Changing a nanobody against a GerMN domain-containing protein from Streptomycetaceae

The target, a GerMN domain-containing protein or possibly one domain of it: MLSLVLSPEGTIVTTAQDQTAEPSAQVAVTLDGCAKEDARAVLTALSTSFPSDRSADDLPDDDETGRPTIWTATYDVSQTLALPGPARLSEPVTVTAQGGYRAVDRLRESLAEAFAVRVVGTAAGDQEQEAQLRLDNQ

The starting binder, a 117-residue nanobody: QVQLQESGGGLVQAGGSLRLSCKASGILSRINIMTWYRQAPGKERELVALIFKFGTTHTVDSVKGRFTISRDNVQNTVYLEMNNLKPEDTAVYYCNAEDLGGRKDYWGQGTQVTVSS

Backbone model:
């Protein structure tokens, strides 16, 4: 789906953006309220499959004090680079993913290689969804 | 292409309440997350709460139950309702908007919140 962007003058600009990732292939991800080790496992699985706006240094580590309880990242899911192997969680994790329907589905499919995945909530627009995914051990 | 204007900060006694507003203008169709951050003197900026395009919210544990993020899509405004304020909540509060397609963040100028004991 092409994105249409109005300029400040009111001119419609076709935004097959002249650079980088197609907006329809971007998925915004948030983890909230899970242990840092579990957040690392989930974000590492996603980074195996998809390029991210975060480097490996941004992932949680064991020594952080005062660390945030909310982790966010954006993934380009236009192409799956590799499939993650199964990974372990100490407790179930809920991931919020927002993007185009196919993009979120592709992200969910990749997570399903590492975890048991259930959709536990959705909110949707015409071309996009926000999905809440419950991740458990397989 | 996006402008953010915070308002609603001020001086309040501990236990009091404030509601911050972040009015967004410009091209908003690609903004997927709006976030409140805060920065106390001598500390790093920290995330407080965020809201996704279609209304899913997340709030850090330290303020969960006291702070609520919400949005009004007619007014293009994101709110942070802060209740039972404590001196440690004293900070400059910043609104942020993230544009997925452009890989660009937009920031407001910040609004000061001061909680006296």
């Amino acid at each position: 789906m092409l994105s249409l962007v109005l300029s400040p003058e009111g001119t419609i600009v076709t935004t097959a953006q002249d650079q980088t990732a197609e907006p329809s292939a971007q998925v915004a991800v948030t983890l909230d309220g899970c242990a840092k080790e579990d957040a690392r496992a989930v974000l590492t699985a996603l980074s195996t499959s998809f390029p991210s706006d975060r480097s490996a240094d941004d992932l949680p580590d064991d020594d952080e004090t005062g660390r945030p309880t909310i982790w966010t990242a954006t993934y380009d899911v236009s192409q799956t680079l590799a499939l993650p192997g199964p990974a372990r969680l100490s407790e179930p994790v809920t991931v919020t993913a927002q993007g185009g329907y196919r993009a979120v589905d592709r992200l969910r499919e990749s997570l399903a290689e590492a975890f048991a995945v259930r959709v536990v909530g959705t909110a949707a627009g015409d071309q996009e969804q926000e999905a809440q995914l419950r991740l458990d051990n397989q | 292409q996006v402008q953010l204007q915070e308002s609603g900060g001020g001086l309040v006694q501990a236990g009091g309440s404030l509601r911050l507003s972040c009015k967004a203008s410009g091209i908003l169709s690609r903004i997927n997350i709006m976030t409140w951050y805060r920065q106390a003197p001598g500390k790093e900026r920290e995330l407080v709460a965020l809201i996704f395009k279609f209304g899913t919210t997340h709030t850090v544990d330290s303020v969960k139950g006291r702070f609520t993020i919400s949005r009004d899509n007619v007014q293009n405004t994101v709110y942070l309702e802060m209740n039972n304020l404590k001196p440690e909540d004293t900070a400059v509060y910043y609104c942020n908007a993230e544009d997925l397609g452009g890989r660009k963040d937009y920031w407001g100028q910040g609004t000061q919140v001061t909680v006296s004991s």

The site lies mostly on the target's β-strands. Small side chains such as Ala28, Thr30, Thr74 and Thr96 sit there alongside Ile70, Gln98 and the acidic Asp32, Glu128 and Glu130. The starting nanobody meets this surface mainly through CDR2, with further contacts from CDR1, CDR3 and the framework. Residues are numbered sequentially along each chain, not by an antibody scheme. All structures and binding outcomes here are computed, with no affinity measurements behind them.

Trial 1. G55T and T59R change two CDR2 residues of the starting binder. Gly55 only grazes the target's Glu130, and Thr59 sits at the margin of its Asp32 and Ile70. Predicted binding is greatly reduced, and both changes are dropped. The variant has no reliable pose, and such light original contacts do not explain the loss. A branched threonine might strain the loop, or the long arginine might fit poorly.

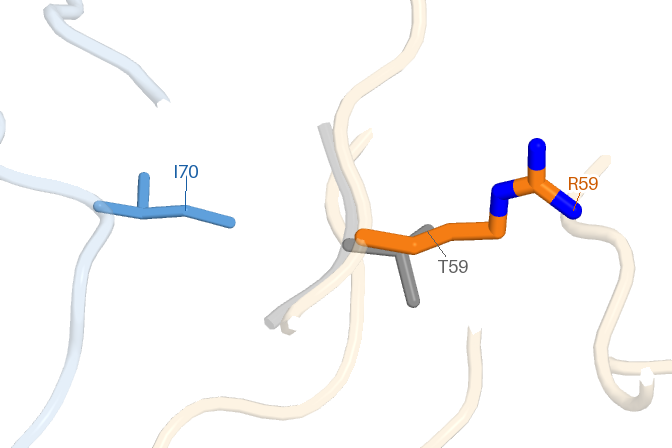
T59R near the target's Ile70, with the old side chain in gray, the new one in orange and target residues in blue. These views use one predicted model apiece and draw its polar contacts as dashes; the text follows the consensus of the predictions, so the two can differ.

Trial 2. F52D comes with G101S. The binder's Phe52, in CDR2, rests against the target's Ala28, Thr30, Thr96, Gln98 and Glu130, while Gly101 in CDR3 brushes the target's Ala21. The pair is expected to reduce affinity sharply and is discarded. No dependable complex emerges. Aspartate is the likelier cause, since it removes a broad packing surface and brings a negative charge near Glu130, but the serine's effect cannot be separated.

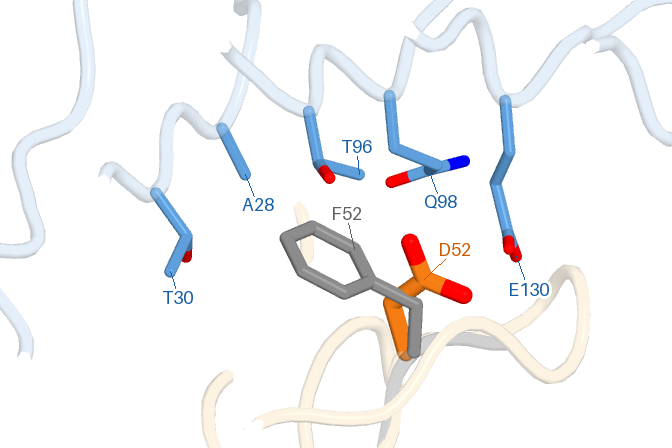
F52D laid onto the earlier design's pose, with the target's Ala28, Thr30, Thr96, Gln98 and Glu130.

Trial 3. F52R puts a positive charge in place of the same ring, and R103G removes a CDR3 side chain with no consistent target contact. Predicted binding falls steeply, so the starting design stays. The variant cannot be placed on the target with confidence. Arginine might seem suited to an acidic neighborhood, but it probably covers the alanine and threonine methyl groups less well than a ring. Glycine could also loosen CDR3.

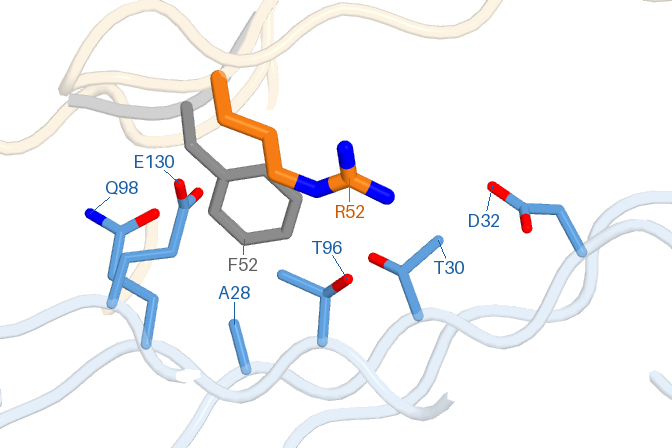
F52R among the target's Ala28, Thr30, Asp32, Thr96, Gln98 and Glu130.

Trial 4. I33V shortens a CDR1 residue that touches the target's Ala28. F54L replaces a CDR2 ring that lies against the target's Gly125, Glu128 and Glu130 and makes a backbone hydrogen bond to Glu130. Together they are expected to enhance affinity, and this becomes the best design so far. Leu54 keeps those interactions and also reaches the target's Ala123, Ala124 and Gln129. Val33 has no lasting contact, and the binder's Phe52 and Thr56 lose their packing on Ala28 and Thr96, respectively. Leucine may follow this stretch of target more closely than a flat ring does, though neither change is tested alone.

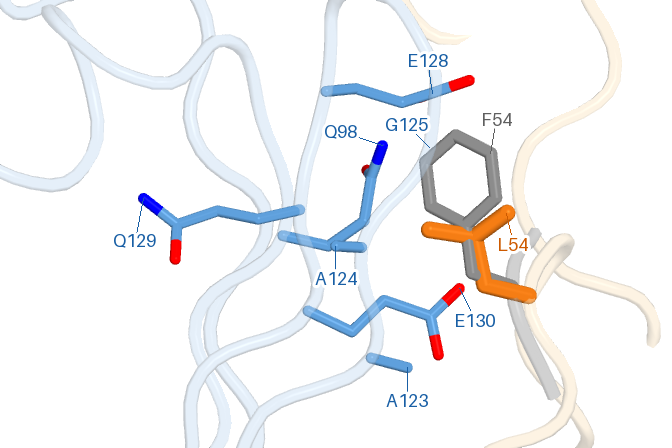
F54L with the target's Gln98, Ala123, Ala124, Gly125, Glu128, Gln129 and Glu130.

Trial 5. F52K and L54H both alter CDR2. The binder's Phe52 now covers the target's Thr30, Thr96, Gln98 and Glu130, and Leu54 runs along Ala123 to Gly125 and Glu128 to Glu130. The predicted result is a large loss of affinity, and neither change is kept. No trustworthy pose is found. Two nonpolar contacts become polar at once, and the nearby glutamates apparently do not make up for that.

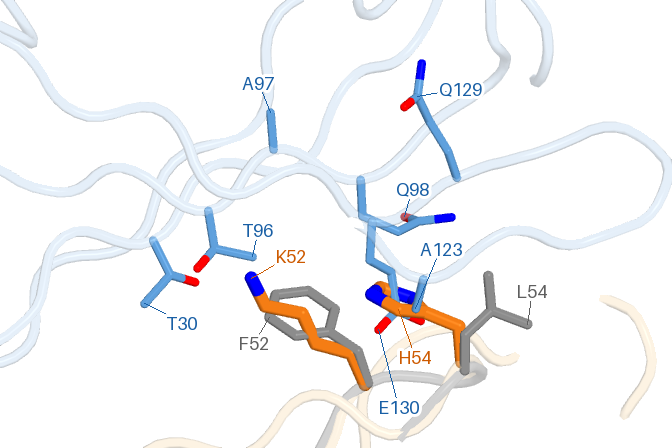
L54H and F52K laid onto the earlier design's pose, with the target's Thr30, Thr96, Ala97, Gln98, Ala123, Gln129 and Glu130.

Trial 6. M34V changes a CDR1 residue that has no persistent contact with the target. Predicted binding is improved, and Val34 joins Val33 and Leu54 in the best design so far. Valine makes no steady contact either, so the interface does not explain the gain. This position usually faces a nanobody's core, where a β-branched residue might help support the loops.

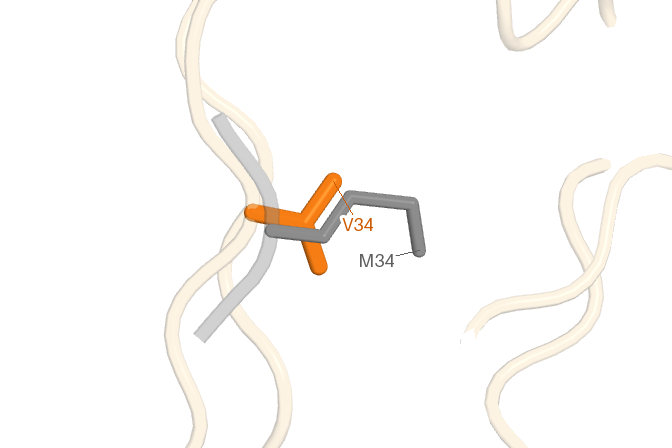
M34V, with no target residue close enough to be drawn.

Trial 7. F52I is paired with R103P. The binder's Phe52 still sits on the target's Thr30, Thr96, Gln98 and Glu130, and in this design Arg103 forms a salt bridge with the target's Asp76. Affinity is expected to drop heavily, and the pair is set aside. The variant has no convincing pose. Isoleucine is hydrophobic but lacks the ring's breadth, while proline removes the salt bridge and restricts the CDR3 backbone, so either could be responsible.

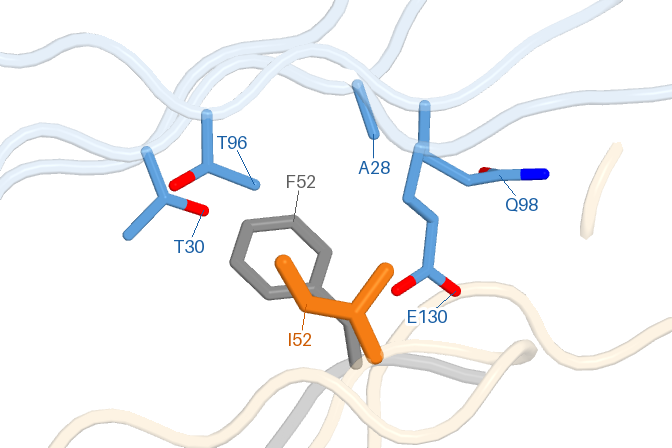
F52I beside the target's Ala28, Thr30, Thr96, Gln98 and Glu130.

Trial 8. F52N puts a small, neutral amide where the binder's ring meets those same target residues. G101Q adds a side chain where CDR3 skims the target's Pro23. Predicted binding is much weaker, leaving the best design so far as it is. The modelling settles on no clear arrangement. Lost packing at position 52 is a plausible cause even without a new charge, although CDR3 may also need its glycine's flexibility.

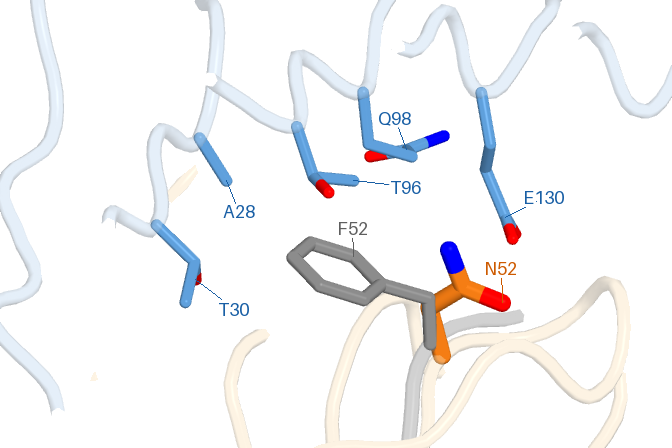
F52N laid onto the earlier design's pose, with the target's Ala28, Thr30, Thr96, Gln98 and Glu130.

Trial 9. L50Y enlarges a CDR2 residue in faint contact with the target's Thr30, Ile70 and Thr72, while F52D takes the ring off Thr30, Thr96, Gln98 and Glu130. This combination is expected to reduce affinity severely and is not carried forward. Its position on the target is uncertain. Aspartate at 52 has now fared badly with different partners, which points toward it and says little about the tyrosine.

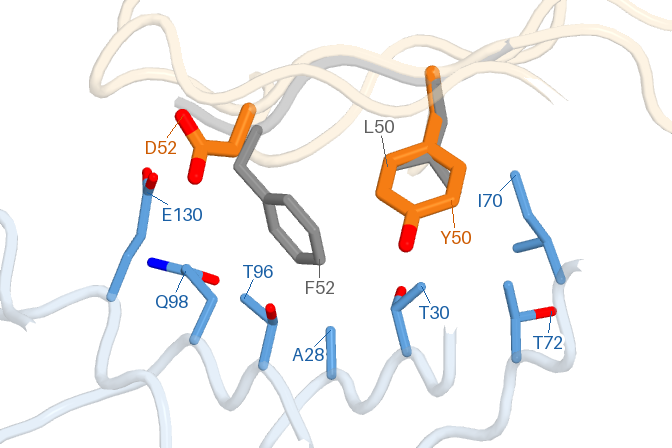
F52D and L50Y laid onto the earlier design's pose, with the target's Ala28, Thr30, Ile70, Thr72, Thr96, Gln98 and Glu130.

Trial 10. L100F changes the CDR3 leucine that nestles against the target's Gln26, Ala28 and Thr74. Predicted binding is reduced, so leucine stays. Phe100 keeps Ala28 but trades Gln26 and Thr74 for the target's Gln98. The binder's Asn32 loses its hydrogen bond to that glutamine, and its Glu98 is no longer near the target's like-charged Asp53. The ring seems to fit the leucine's place poorly and to disturb a neighboring interaction, outweighing any relief of repulsion.

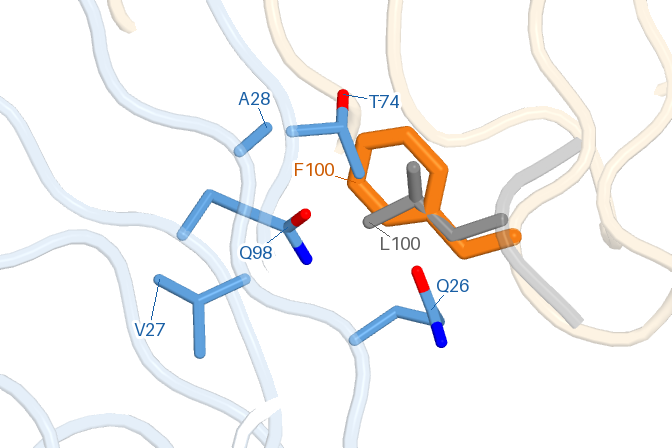
L100F with the target's Gln26, Val27, Ala28, Thr74 and Gln98.

Trial 11. H58N and E98L change CDR2 and CDR3. The binder's His58 touches the target's Thr30, Asp32 and Ile70 and hydrogen-bonds to Asp32 and Thr96, while its Glu98 lies near the target's Asp53. Predicted binding is greatly improved, and both changes enter the best design so far. Asn58 hydrogen-bonds to Thr30 and stays against Ile70, and Leu98 meets the target's Thr74. The binder's Leu50 and Thr56 gain packing on Thr30 and Gln132, respectively, and its Asp61 moves away from the target's Asp32 and Thr69. Easing two acid-to-acid approaches while adding nonpolar contact probably helps, but the credit cannot be divided between the changes.

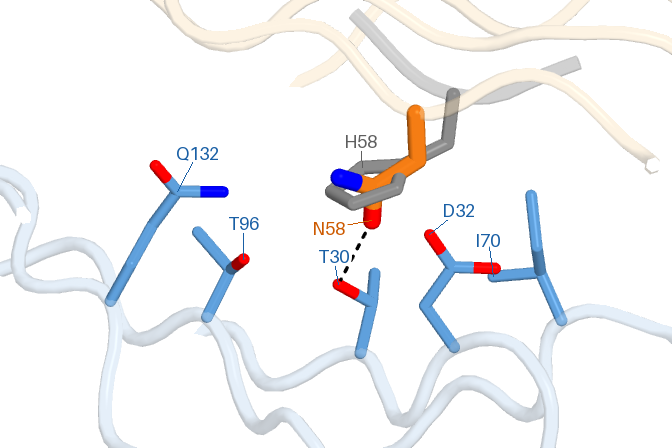
H58N with the target's Thr30, Asp32, Ile70, Thr96 and Gln132.

Trial 12. L54T shortens the binder leucine lying along the target's Ala123 to Gly125 and Glu128 to Glu130. L100F replaces the one on the target's Gln26, Val27, Ala28 and Thr74. A large fall in affinity is predicted, and both leucines are retained. No credible pose results. L100F was already unfavorable alone in an earlier design, and threonine may add to the cost by covering less of the target.

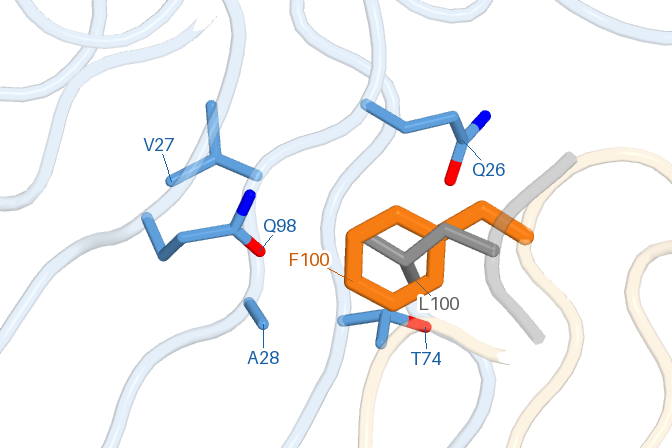
L100F near the target's Gln26, Val27, Ala28, Thr74 and Gln98.

Trial 13. G55Y adds a large ring to a CDR2 glycine whose backbone now hydrogen-bonds to the target's Glu130. Predicted binding is essentially unchanged, and the best design so far keeps glycine. Tyr55 makes only a glancing contact with Glu130, without that bond. The position evidently has room for a large side chain but gains nothing from this one, so bulk here is unlikely to explain trial 1.

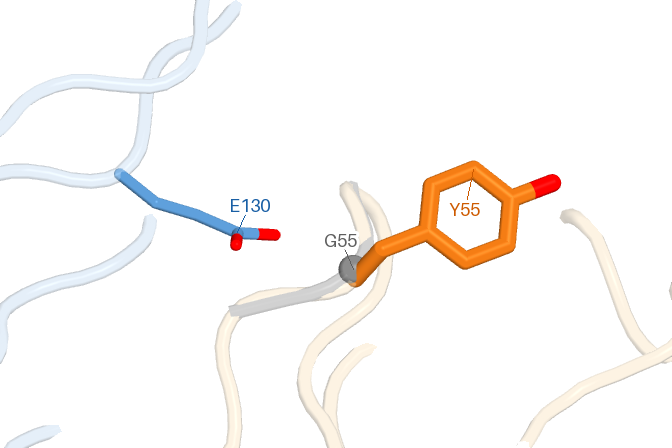
G55Y next to the target's Glu130.

Trial 14. L50Y is combined with F52V. The binder's Leu50 rests on the target's Thr30, and Phe52 spans Ala28, Thr30, Thr96, Gln98 and Glu130. The pair is expected to weaken binding greatly and is left behind. The pose shifts, with Tyr50 hydrogen-bonding to the target's Asp32 and lying against Asp32 and Ile70, while Val52 reaches only Thr96 and Glu130. The binder's Asn32 loses its bond to Gln98, Lys53 its packing on Glu128, and Leu54 its contact with Gly125. The tyrosine's new interactions apparently cannot repay these losses.

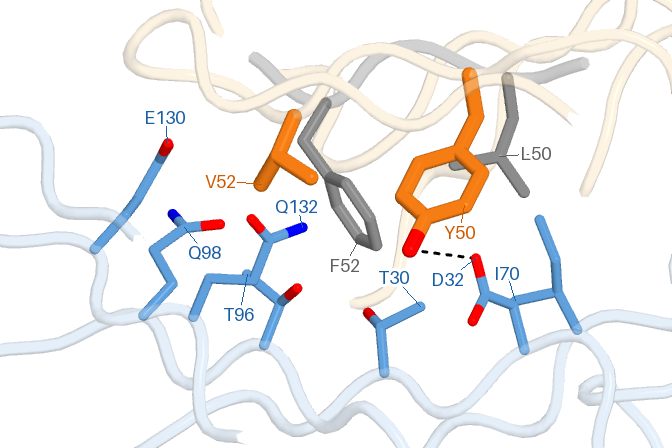
F52V and L50Y with the target's Thr30, Asp32, Ile70, Thr96, Gln98, Glu130 and Gln132.

Trial 15. F52Y adds a hydroxyl to the ring covering the target's Ala28, Thr30, Thr96, Gln98 and Glu130. K53R replaces a binder lysine that packs against and forms a salt bridge with the target's Glu128, and whose backbone bonds to Glu130. Predicted affinity is far lower, and neither change is adopted. In a shifted pose, Tyr52 hydrogen-bonds to the target's Asp32 and keeps Thr30 and Thr96, but leaves Ala28, Gln98 and Glu130. Arg53 preserves the salt bridge and backbone bond without the packing. The binder's Leu50 moves from Thr30 to Asp32 and Ile70, and its Thr35 reaches Ile70, while Leu54 loses Ala124 and Thr56 stops packing on Glu130. The hydroxyl may draw the binder out of position, though the arginine could contribute.

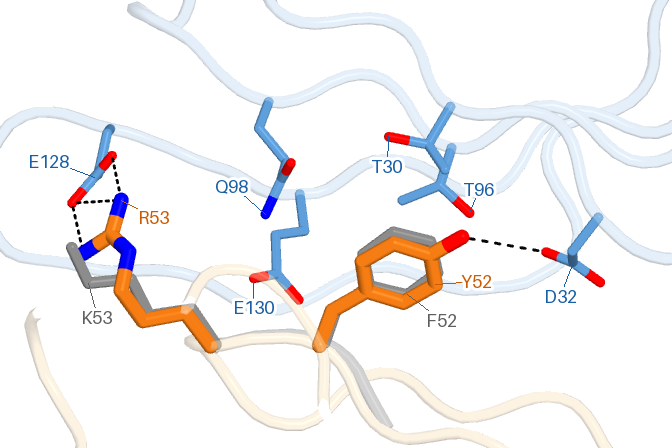
F52Y and K53R, with the old binder laid onto the new pose, beside the target's Thr30, Asp32, Thr96, Gln98, Glu128 and Glu130.

The best design overall comes from trial 11 and carries I33V, M34V, F54L, H58N and E98L. Its interface is modelled with confidence, and it is predicted to bind far better than the starting nanobody.

Its sequence is: QVQLQESGGGLVQAGGSLRLSCKASGILSRINVVTWYRQAPGKERELVALIFKLGTTNTVDSVKGRFTISRDNVQNTVYLEMNNLKPEDTAVYYCNALDLGGRKDYWGQGTQVTVSS

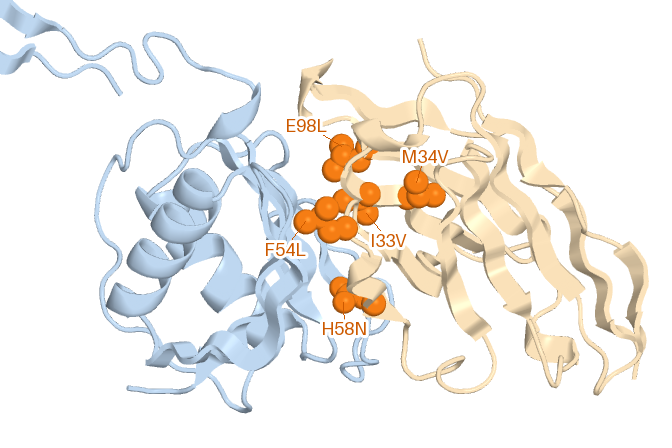
The whole final complex, with the target in pale blue, the binder in pale orange and the side chains that differ from the start as orange spheres.

The predictions favor an interface built around the binder's CDR2, with phenylalanine at 52 spread over the target's Ala28, Thr30, Thr96, Gln98 and Glu130. Every variant replacing it has much weaker predicted binding, although each also carries a second change. Beside it, the favored design has Lys53 paired with the target's Glu128, leucine at 54 along Ala123 to Gly125 and Glu128 to Glu130, and backbone hydrogen bonds from positions 53 to 56 to Glu130. A small amide at 58 bonds to the target's Thr30, with Leu50 packed alongside.

In CDR3, the predictions favor leucines at 98 and 100, both on the target's Thr74, and away from the interface they prefer valine to methionine at 34. Around this center, the binder's Leu47 and Val60 cover the target's Ile70, its Asn32 bonds to Gln98, and its Glu46 and Asp105 form salt bridges with Arg67 and Arg54, respectively, though none of these is tested directly. The predictions argue against replacing Phe52, putting phenylalanine at 100 and, more tentatively, using polar residues at 54 or leaving acidic side chains near the target's Asp32 and Asp53.